Antibody Fv variants against a Bacteroidales barstar domain-containing protein

The starting design was an antibody Fv modelled on the strands, loops and a neighbouring helix of a barstar (barnase inhibitor) domain-containing protein from Bacteroidales. All structures and binding effects described here came from a prediction model, not from experiments.

Target: MIDFYNEELGISFSLEYNEFDILKPIFDEFHRKTGLSIDEYGDTRLIIDNLSLIKNIAIDFGNQETYKNTRVLIQSFIRNLETITKGGYYFLVTGD

Starting design, numbered sequentially along each chain: VH: QVQLVQSGAEVKKPGASVKVSCKASGYTSRKDSINWMRQAPGQGLEWMGWIVARFGLIKYADKFQGRVTFTLDTSISTAYMELSRLRSDDTAVYYCARGRFPPSPLDYWGQGTLVTVSS VL: DVVMTQSPLSLPVTLGQPASISCRSSQSLLDVEGDYRLHWYLQKPGQSPQLLIYKASNRASGVPDRFSGSGSGTDFTLKISRVEAEDVGVYYCMQNLQFTPTFGQGTKLEIK

Computed backbone of the complex, before any changes:
């Protein structure tokens, strides 16, 4: 599982491996824009601006016809990001 | 199955320190946390803190901040809790328990270690 | 810190009869994924605590189906449909939604 953890609020959500694989184009685009990698086995410390960018990329991808069959998952991911970013500044994204 | 085995009972004088060990065996994950609780005689459970080696994360409950130290020796899968400047009201059974990171239910507990602080 | 309040603190029960234990939190225990981060433990006499119920309503492996958990928000209940002699001990609720996990005071279940 890939866990998104708010270091200040202590709240989190998880992506199962198959969900992460489906969402990988979003994380690849995040990497192209920032140089930061999120992968199944690594750990990445992020700030609020990084999560906001991931959310905006997810919104853009969810609006594309290419991703219509995964739109429900993308929307759930966006909602979970919004929830964990209600406060705080530092985040940890961890793989297995 | 995961098993947590703690060191044996200890008798200490006020002002001393105690170091309790907790050896984990069986399947473990790098996201495992070791939590420390204590239970004074006839009293409830009290969380003392946790350690997650993977990220260097340690959190002490406020009550114990400054008196307790958690360490890990990953080479022998053993966690340690050291409590200093002992008082008689530190007499309790001390437990280690396994959780995960992010926080999860404490699903495996050690057998407990009785620490008696008396003059 | 989230304060966990159990009632009753002492629960004498006739063998074979139902039992119910209440746990109330000082704030909602709902997590990001829609689960309640409230768990129940039983500490039998002379033993370590053992997990009974996790996330309000899920029985841990090996726990008999006479144990059930329910509740939402700030109010949670553990029920035993028919108390057996082996159910004697102290029951604790615990929250681990965020920051410092906290336990209720415990409910001592006894056969009267």
């Amino acid at each position: 599982m890939i866990d998104f953890y708010n270091e200040e609020l202590g709240i989190s959500f998880s992506l199962e491996y198959n969900e992460f694989d489906i969402l990988k184009p979003i994380f690849d685009e995040f990497h192209r824009k920032t140089g930061l990698s999120i992968d199944e086995y690594g750990d990445t410390r992020l700030i609020i601006d990084n999560l906001s960018l991931i959310k905006n990329i997810a919104i853009d991808f969810g609006n594309q016809e290419t991703y219509k069959n995964t739109r429900v998952l993308i929307q759930s991911f966006i909602r979970n990001l919004e929830t964990i970013t209600k406060g705080g500044y530092y985040f940890l994204v961890t793989g297995d | 199955q995961v098993q947590l085995v703690q060191s044996g009972a200890e008798v200490k004088k006020p002002g001393a320190s105690v170091k309790v060990s907790c050896k984990a065996s069986g399947y473990t994950s790098r996201k495992d946390s070791i939590n420390w609780m204590r239970q004074a005689p006839g009293q409830g459970l009290e969380w003392m803190g946790w350690i997650v080696a993977r990220f260097g994360l340690i959190k002490y409950a406020d009550k114990f901040q400054g008196r307790v130290t958690f360490t890990l020796d990953t080479s022998i899968s053993t966690a340690y809790m050291e409590l200093s400047r002992l008082r008689s009201d530190d007499t309790a059974v001390y437990y280690c328990a396994r959780g995960r990171f992010p926080p999860s239910p404490l699903d495996y507990w050690g057998q407990g270690t009785l620490v008696t602080v008396s003059s | 810190d989230v304060v966990m309040t159990q009632s009753p603190l002492s629960l004498p029960v006739t063998l074979g009869q139902p039992a119910s234990i209440s746990c109330r939190s000082s704030q909602s225990l709902l997590d990001v994924e829609g689960d309640y981060r409230l768990h129940w433990y039983l500490q039998k006499p002379g033993q370590s605590p053992q997990l009974l119920i996790y996330k309000a309503s899920n029985r841990a492996s090996g726990v008999p189906d006479r144990f059930s958990g329910s509740g939402s928000g700030t109010d949670f209940t553990l029920k035993i449909s028919r108390v057996e002699a082996e159910d004697v001990g102290v029951y604790y609720c615990m929250q681990n939604l965020q920051f410092t996990p906290t336990f209720g005071q415990g409910t001592k279940l006894e056969i009267k």

Heavy-chain Arg30, Lys31 and Arg54 made polar contacts around the target's acidic Asp3, Asp43 and Asp96. Heavy-chain Phe55, Phe101 and Pro102 covered the strand surface around target Tyr5, Leu92 and Thr94. Light-chain Val32 sat between a strand and the helix, and light-chain Glu33 hydrogen-bonded to that strand's backbone. This was the first working design, the best so far, on which changes were made and against which they were judged.

Heavy-chain R54Y + P103D underperformed the start by a wide margin in silico. Arg54 had formed a salt bridge with target Asp43 and a hydrogen bond to the target's Gly95 backbone, while Pro103 had grazed target Tyr5. No reliable pose emerged, but removing a positive charge and adding a negative one plausibly suited this acidic surface poorly.

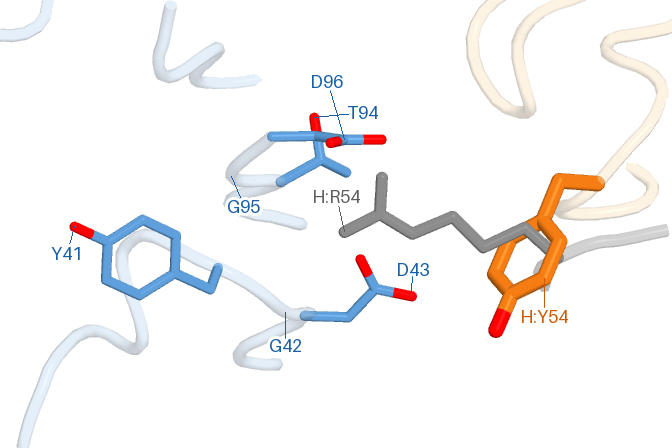
Heavy-chain R54Y, with the old side chain gray, the new one orange and target residues including Asp43 and Gly95 blue. Only one of the repeated predictions is pictured each time, with dashes for its possible hydrogen bonds; the discussion ignores those that don't recur across predictions.

Heavy-chain R30I + R54S also greatly underperformed in silico. Arg30 had hydrogen-bonded to the backbone of target Tyr41 and Asp96. Neither replacement offered arginine's reach or charge, a likely cost, although the new contacts could not be modelled with confidence.

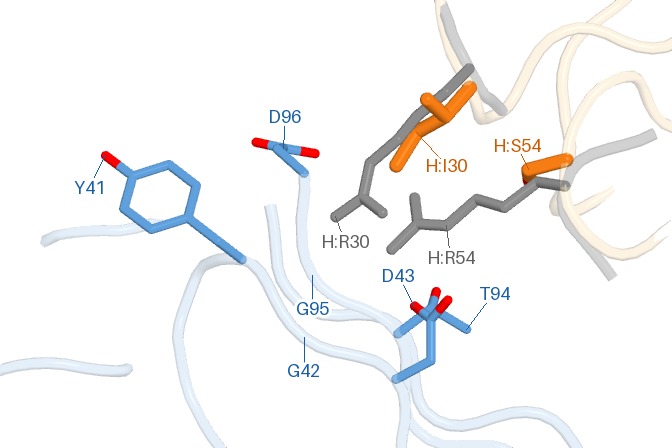
Heavy-chain R30I + R54S laid onto the earlier pose, near target Tyr41, Asp43 and Asp96.

With heavy-chain F55S + light-chain F99W, the design underperformed severely in silico and had no dependable pose. Phe55 had rested against target Asp43, Leu92 and Thr94, whereas Phe99 had only brushed target Leu9 and Gly10. Serine may have covered too little, or tryptophan may have crowded the loop.

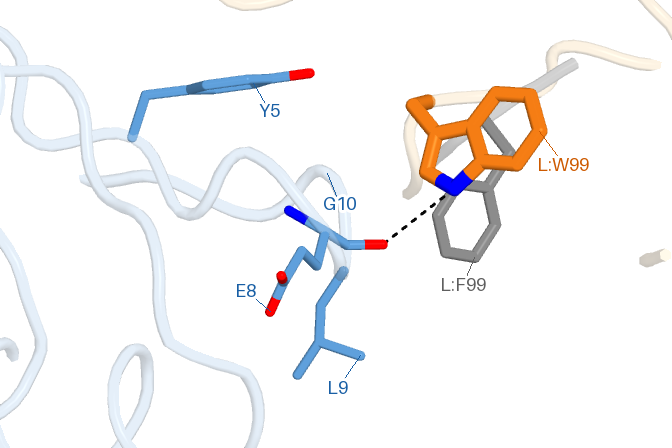
Light-chain F99W beside target Tyr5, Glu8, Leu9 and Gly10.

Light-chain V32A + E33R underperformed in silico. Val32 had nestled among target Ile11, Ser12 and Phe13 on the strand and Asn80, Thr83 and Ile84 on the helix, but alanine scarcely reached Phe13 and Asn80. Arg33 kept the hydrogen bond to the target's Ser14 backbone and gained a salt bridge with target Glu19. An underfilled pocket probably outweighed that gain.

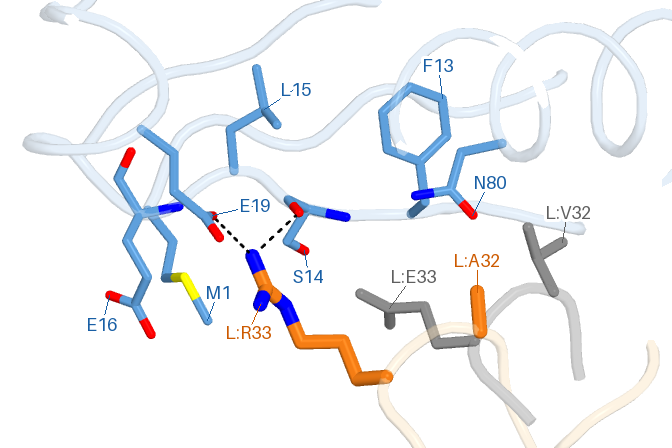
Light-chain V32A + E33R near target Phe13, Ser14, Glu19 and Asn80.

Heavy-chain D32S + R100N outperformed the start in silico and became the working design. Neither position touched the target steadily before or after, so direct contacts did not explain the result. Elsewhere, heavy-chain Phe55 gained a backbone hydrogen bond to target Arg45, heavy-chain Pro103 settled against target Tyr5 and light-chain Phe99 against target Gly10. Some other packing was lost, suggesting that the loops had readjusted.

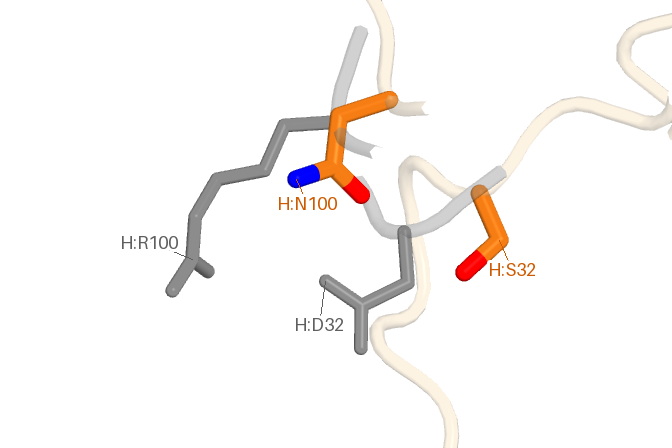
Heavy-chain D32S + R100N, with no target residue close enough to draw.

In silico, heavy-chain K31P + L57W substantially underperformed the new working design. Lys31 had formed a salt bridge with target Asp3 and hydrogen bonds to target Thr94 and Gly95, and Leu57 had leaned on target Glu7. The pose was uncertain, but proline could not supply lysine's bonds and may have distorted the loop. Tryptophan's bulk may also have interfered.

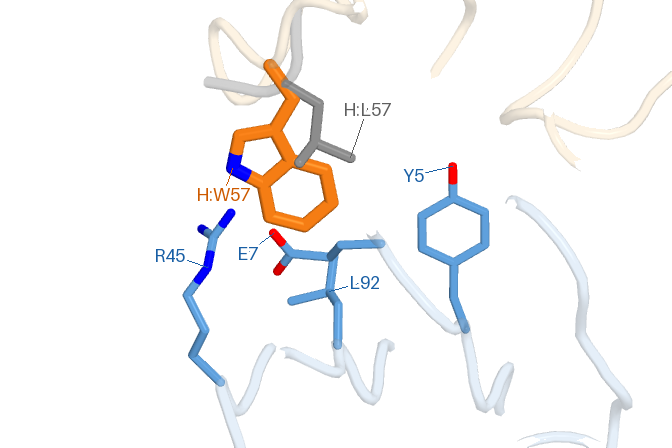
Heavy-chain L57W laid onto the earlier pose, near target Tyr5, Glu7 and Arg45.

The design with heavy-chain F55H + P103L underperformed heavily in silico. Phe55 had covered target Leu92 and Thr94, and Pro103 had met target Tyr5. With no trustworthy new pose, possible causes included polar histidine on a partly hydrophobic patch and a CDR-H3 loop made more flexible by losing a proline.

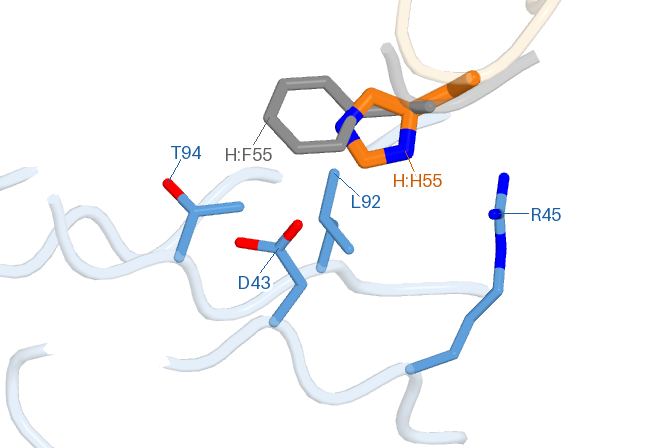
Heavy-chain F55H laid onto the earlier pose, near target Asp43, Leu92 and Thr94.

Heavy-chain F101V + P102H underperformed by a long way in silico. Phe101 had lain against target Tyr5 and Leu92, and Pro102 against target Asp3 and Ser12. The variant could not be placed reliably. Valine may have been too short to replace the ring, and histidine too large to sit so close to the strands.

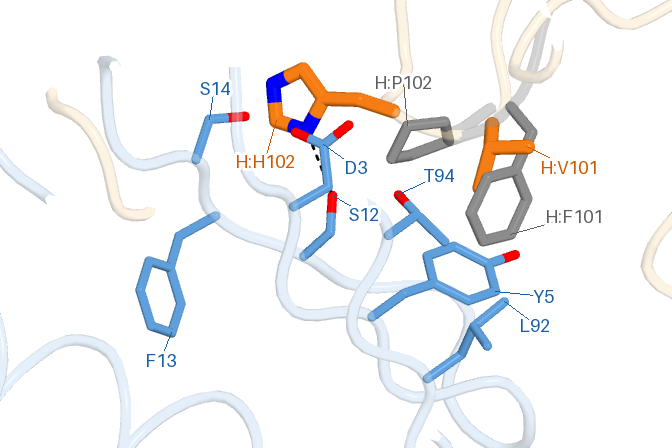
Heavy-chain F101V + P102H near target Asp3, Tyr5, Ser12 and Leu92.

Light-chain E33Y + Q98Y gave a design that greatly underperformed in silico. Glu33 had touched target Phe13 while bonding to the Ser14 backbone, and Gln98 had skimmed target Leu9 and Ile11. Rigid rings may have fitted this edge less well than flexible polar side chains, though the pose was too uncertain to tell.

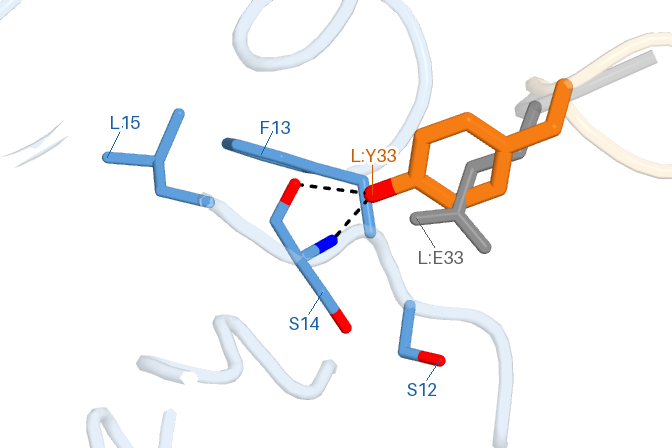
Light-chain E33Y beside target Ser12, Phe13 and Ser14.

Heavy-chain L57K + N100R outperformed the working design in silico. Where leucine had simply touched target Glu7, Lys57 formed a salt bridge with it, despite the like charge of target Arg45 nearby. The restored Arg100 paired with target Asp3, which asparagine had not contacted, and light-chain Val32 added contacts with target Ile11 and Ser12. Better charge matching was the likely benefit, though neither change was tested alone. Both were carried forward alongside heavy-chain D32S.

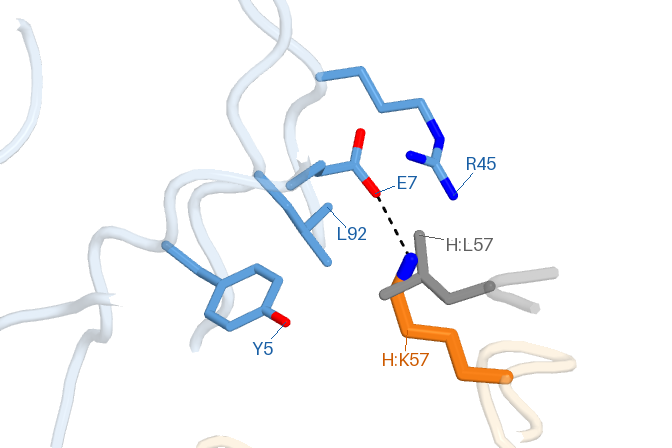
Heavy-chain L57K near target Tyr5, Glu7 and Arg45.

Against that design, light-chain V32L + F99N underperformed sharply in silico. Of valine's contacts in the pocket, Leu32 kept only target Thr83, suggesting that it was too long to fit. Asn99 traded the ring's contacts with target Glu8, Leu9 and Gly10 for a hydrogen bond to target Tyr5. Neighbouring light-chain Gln98 also lost its hold on target Leu9 and Ile11.

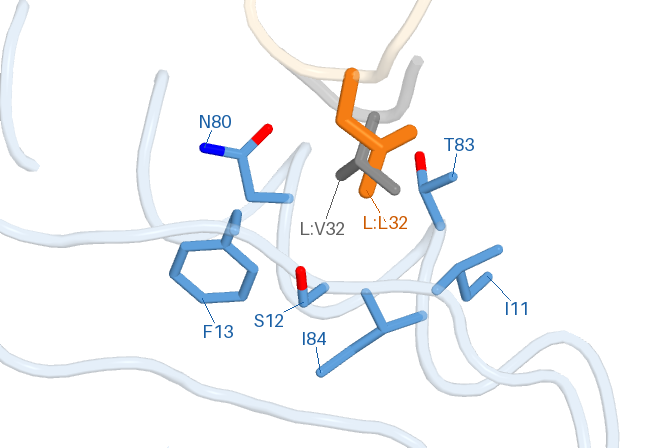
Light-chain V32L near target Ile11, Phe13, Asn80, Thr83 and Ile84.

With heavy-chain F55L + light-chain P101S, the Fv outperformed the working design in silico, and both changes were kept. Phe55 had pressed against target Asp43 and Thr94, yet Leu55 only grazed Asp43. Light-chain position 101 had no steady target contact as either proline or serine. The contacts left this improvement unexplained.

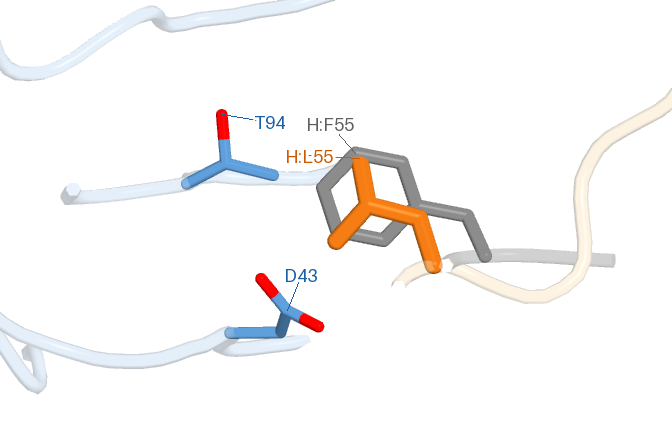
Heavy-chain F55L beside target Asp43 and Thr94.

Heavy-chain R100E + F101L underperformed the updated working design by a large margin in silico. Glu100 lost arginine's salt bridge to target Asp3, while Leu101 still reached target Tyr5 and also touched Asp3. The pose shifted, costing heavy-chain Lys31 a hydrogen bond to target Thr94 and heavy-chain Pro102 its packing against target Asp3 and Tyr5, although other contacts formed. Reversing a charge beside an acidic residue may have driven the movement.

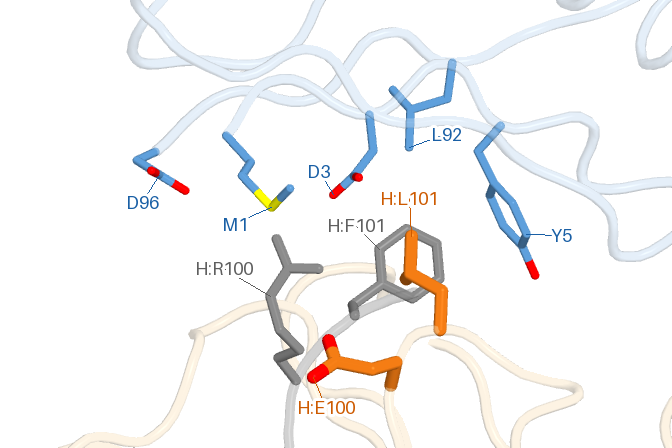
Heavy-chain R100E + F101L near target Asp3, Tyr5 and Leu92.

In silico, light-chain V32N + E33M underperformed severely. Asn32 retained only target Ile11 from valine's pocket. Met33 lost glutamate's hydrogen bond to the target's Ser14 backbone and lay against target Ile11, Thr83 and Ile84 instead. The largely hydrophobic pocket apparently drew in methionine in place of polar asparagine, displacing the loop.

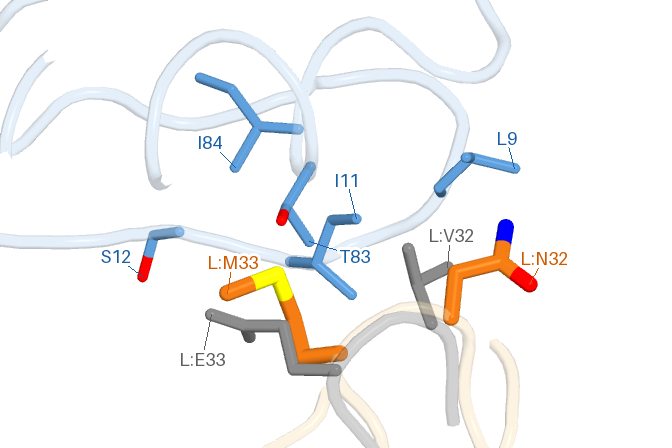
Light-chain V32N + E33M near target Ile11, Thr83 and Ile84, with the old binder laid onto the new pose.

The design carrying light-chain F99N + T100L underperformed in silico. Phe99 had stretched along the target loop from Glu7 to Gly10, whereas asparagine made only glancing contact with target Tyr5 and Gly10. Position 100 had no steady contact either way, so losing the ring was the likelier cause.

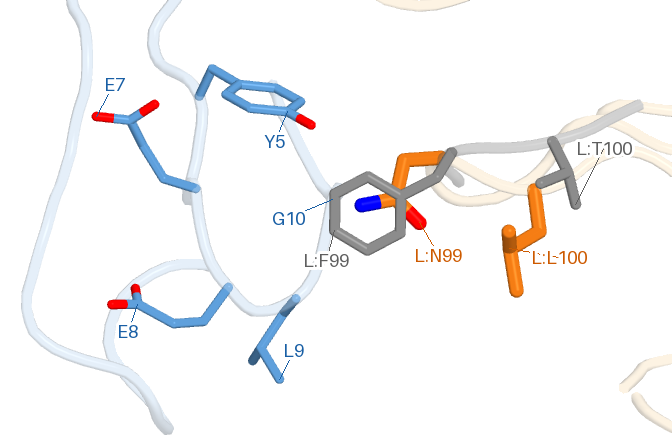
Light-chain F99N + T100L near target Tyr5 and the loop from Glu7 to Gly10.

Heavy-chain L55F + light-chain V32L greatly underperformed in silico. Phe55 recovered its contacts with target Asp43, Leu92 and Thr94, but Leu32 reached only target Ser12 and Thr83. Both designs with light-chain Leu32 fared very poorly, while earlier working designs had tolerated heavy-chain Phe55, pointing to pocket fit as the main problem.

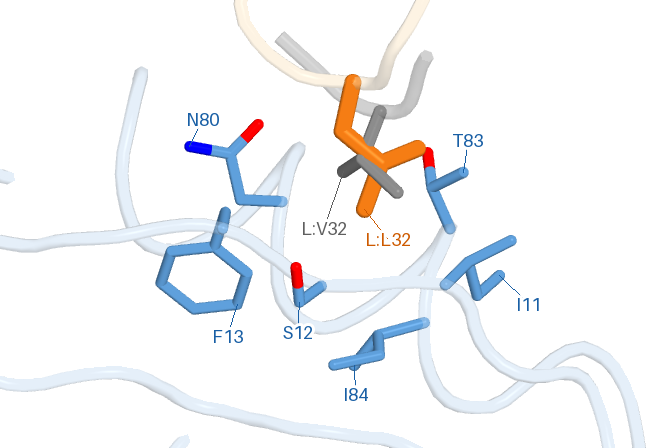
Light-chain V32L near target Ser12, Phe13, Thr83 and Ile84.

With heavy-chain K57H + light-chain F99I, the design underperformed heavily in silico. Histidine, mostly uncharged at neutral pH, lost lysine's salt bridge to target Glu7. Ile99 gave up the ring's loop contacts and merely brushed target Tyr5, and light-chain Gln98 lost its hydrogen bond to the target's Leu9 backbone. Both changes probably loosened the hold on the same target loop.

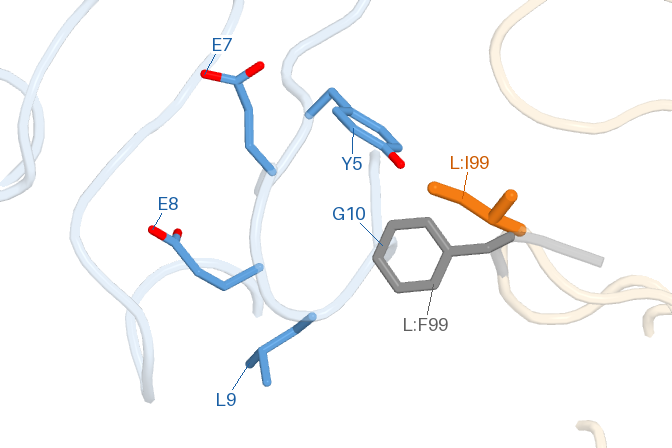
Light-chain F99I beside target Tyr5, Glu7, Leu9 and Gly10.

The best design overall carried heavy-chain D32S + F55L + L57K and light-chain P101S. It far outperformed the start in silico, and its interface was predicted with confidence.

Final design: VH: QVQLVQSGAEVKKPGASVKVSCKASGYTSRKSSINWMRQAPGQGLEWMGWIVARLGKIKYADKFQGRVTFTLDTSISTAYMELSRLRSDDTAVYYCARGRFPPSPLDYWGQGTLVTVSS VL: DVVMTQSPLSLPVTLGQPASISCRSSQSLLDVEGDYRLHWYLQKPGQSPQLLIYKASNRASGVPDRFSGSGSGTDFTLKISRVEAEDVGVYYCMQNLQFTSTFGQGTKLEIK

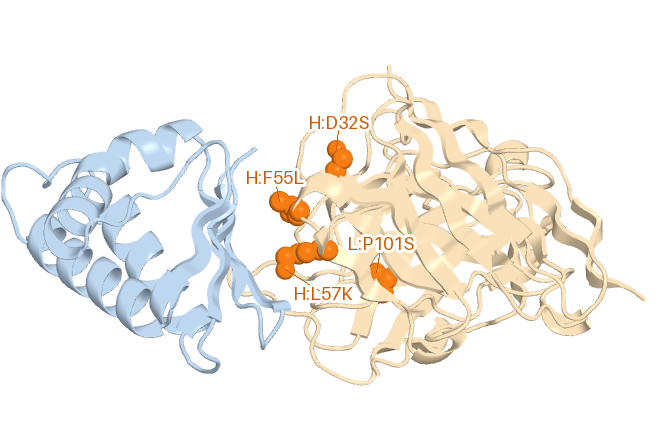
The whole final complex, with the target pale blue, the binder pale orange and side chains that differ from the start as orange spheres.

On the heavy chain, the predictions favored long, positive side chains facing the target's acids: Arg30 at target Asp43, Lys31 and Arg100 at target Asp3, and Lys57 at target Glu7. They also favored heavy-chain Phe101 and Pro102 over target Tyr5, while leucine sufficed at heavy-chain position 55. On the light chain, they favored compact Val32 in the pocket between strand and helix, Glu33 and Gln98 bonding to the target backbone, and Phe99 along the target loop.

Since changes came in pairs, the case against any single one remained an inference. The predictions weighed against a smaller, longer or polar residue at light-chain position 32, against replacing light-chain Phe99 or the CDR-H3 prolines, against adding acids to CDR-H3, and against giving up the positive charges at heavy-chain positions 30, 31, 54 and 57.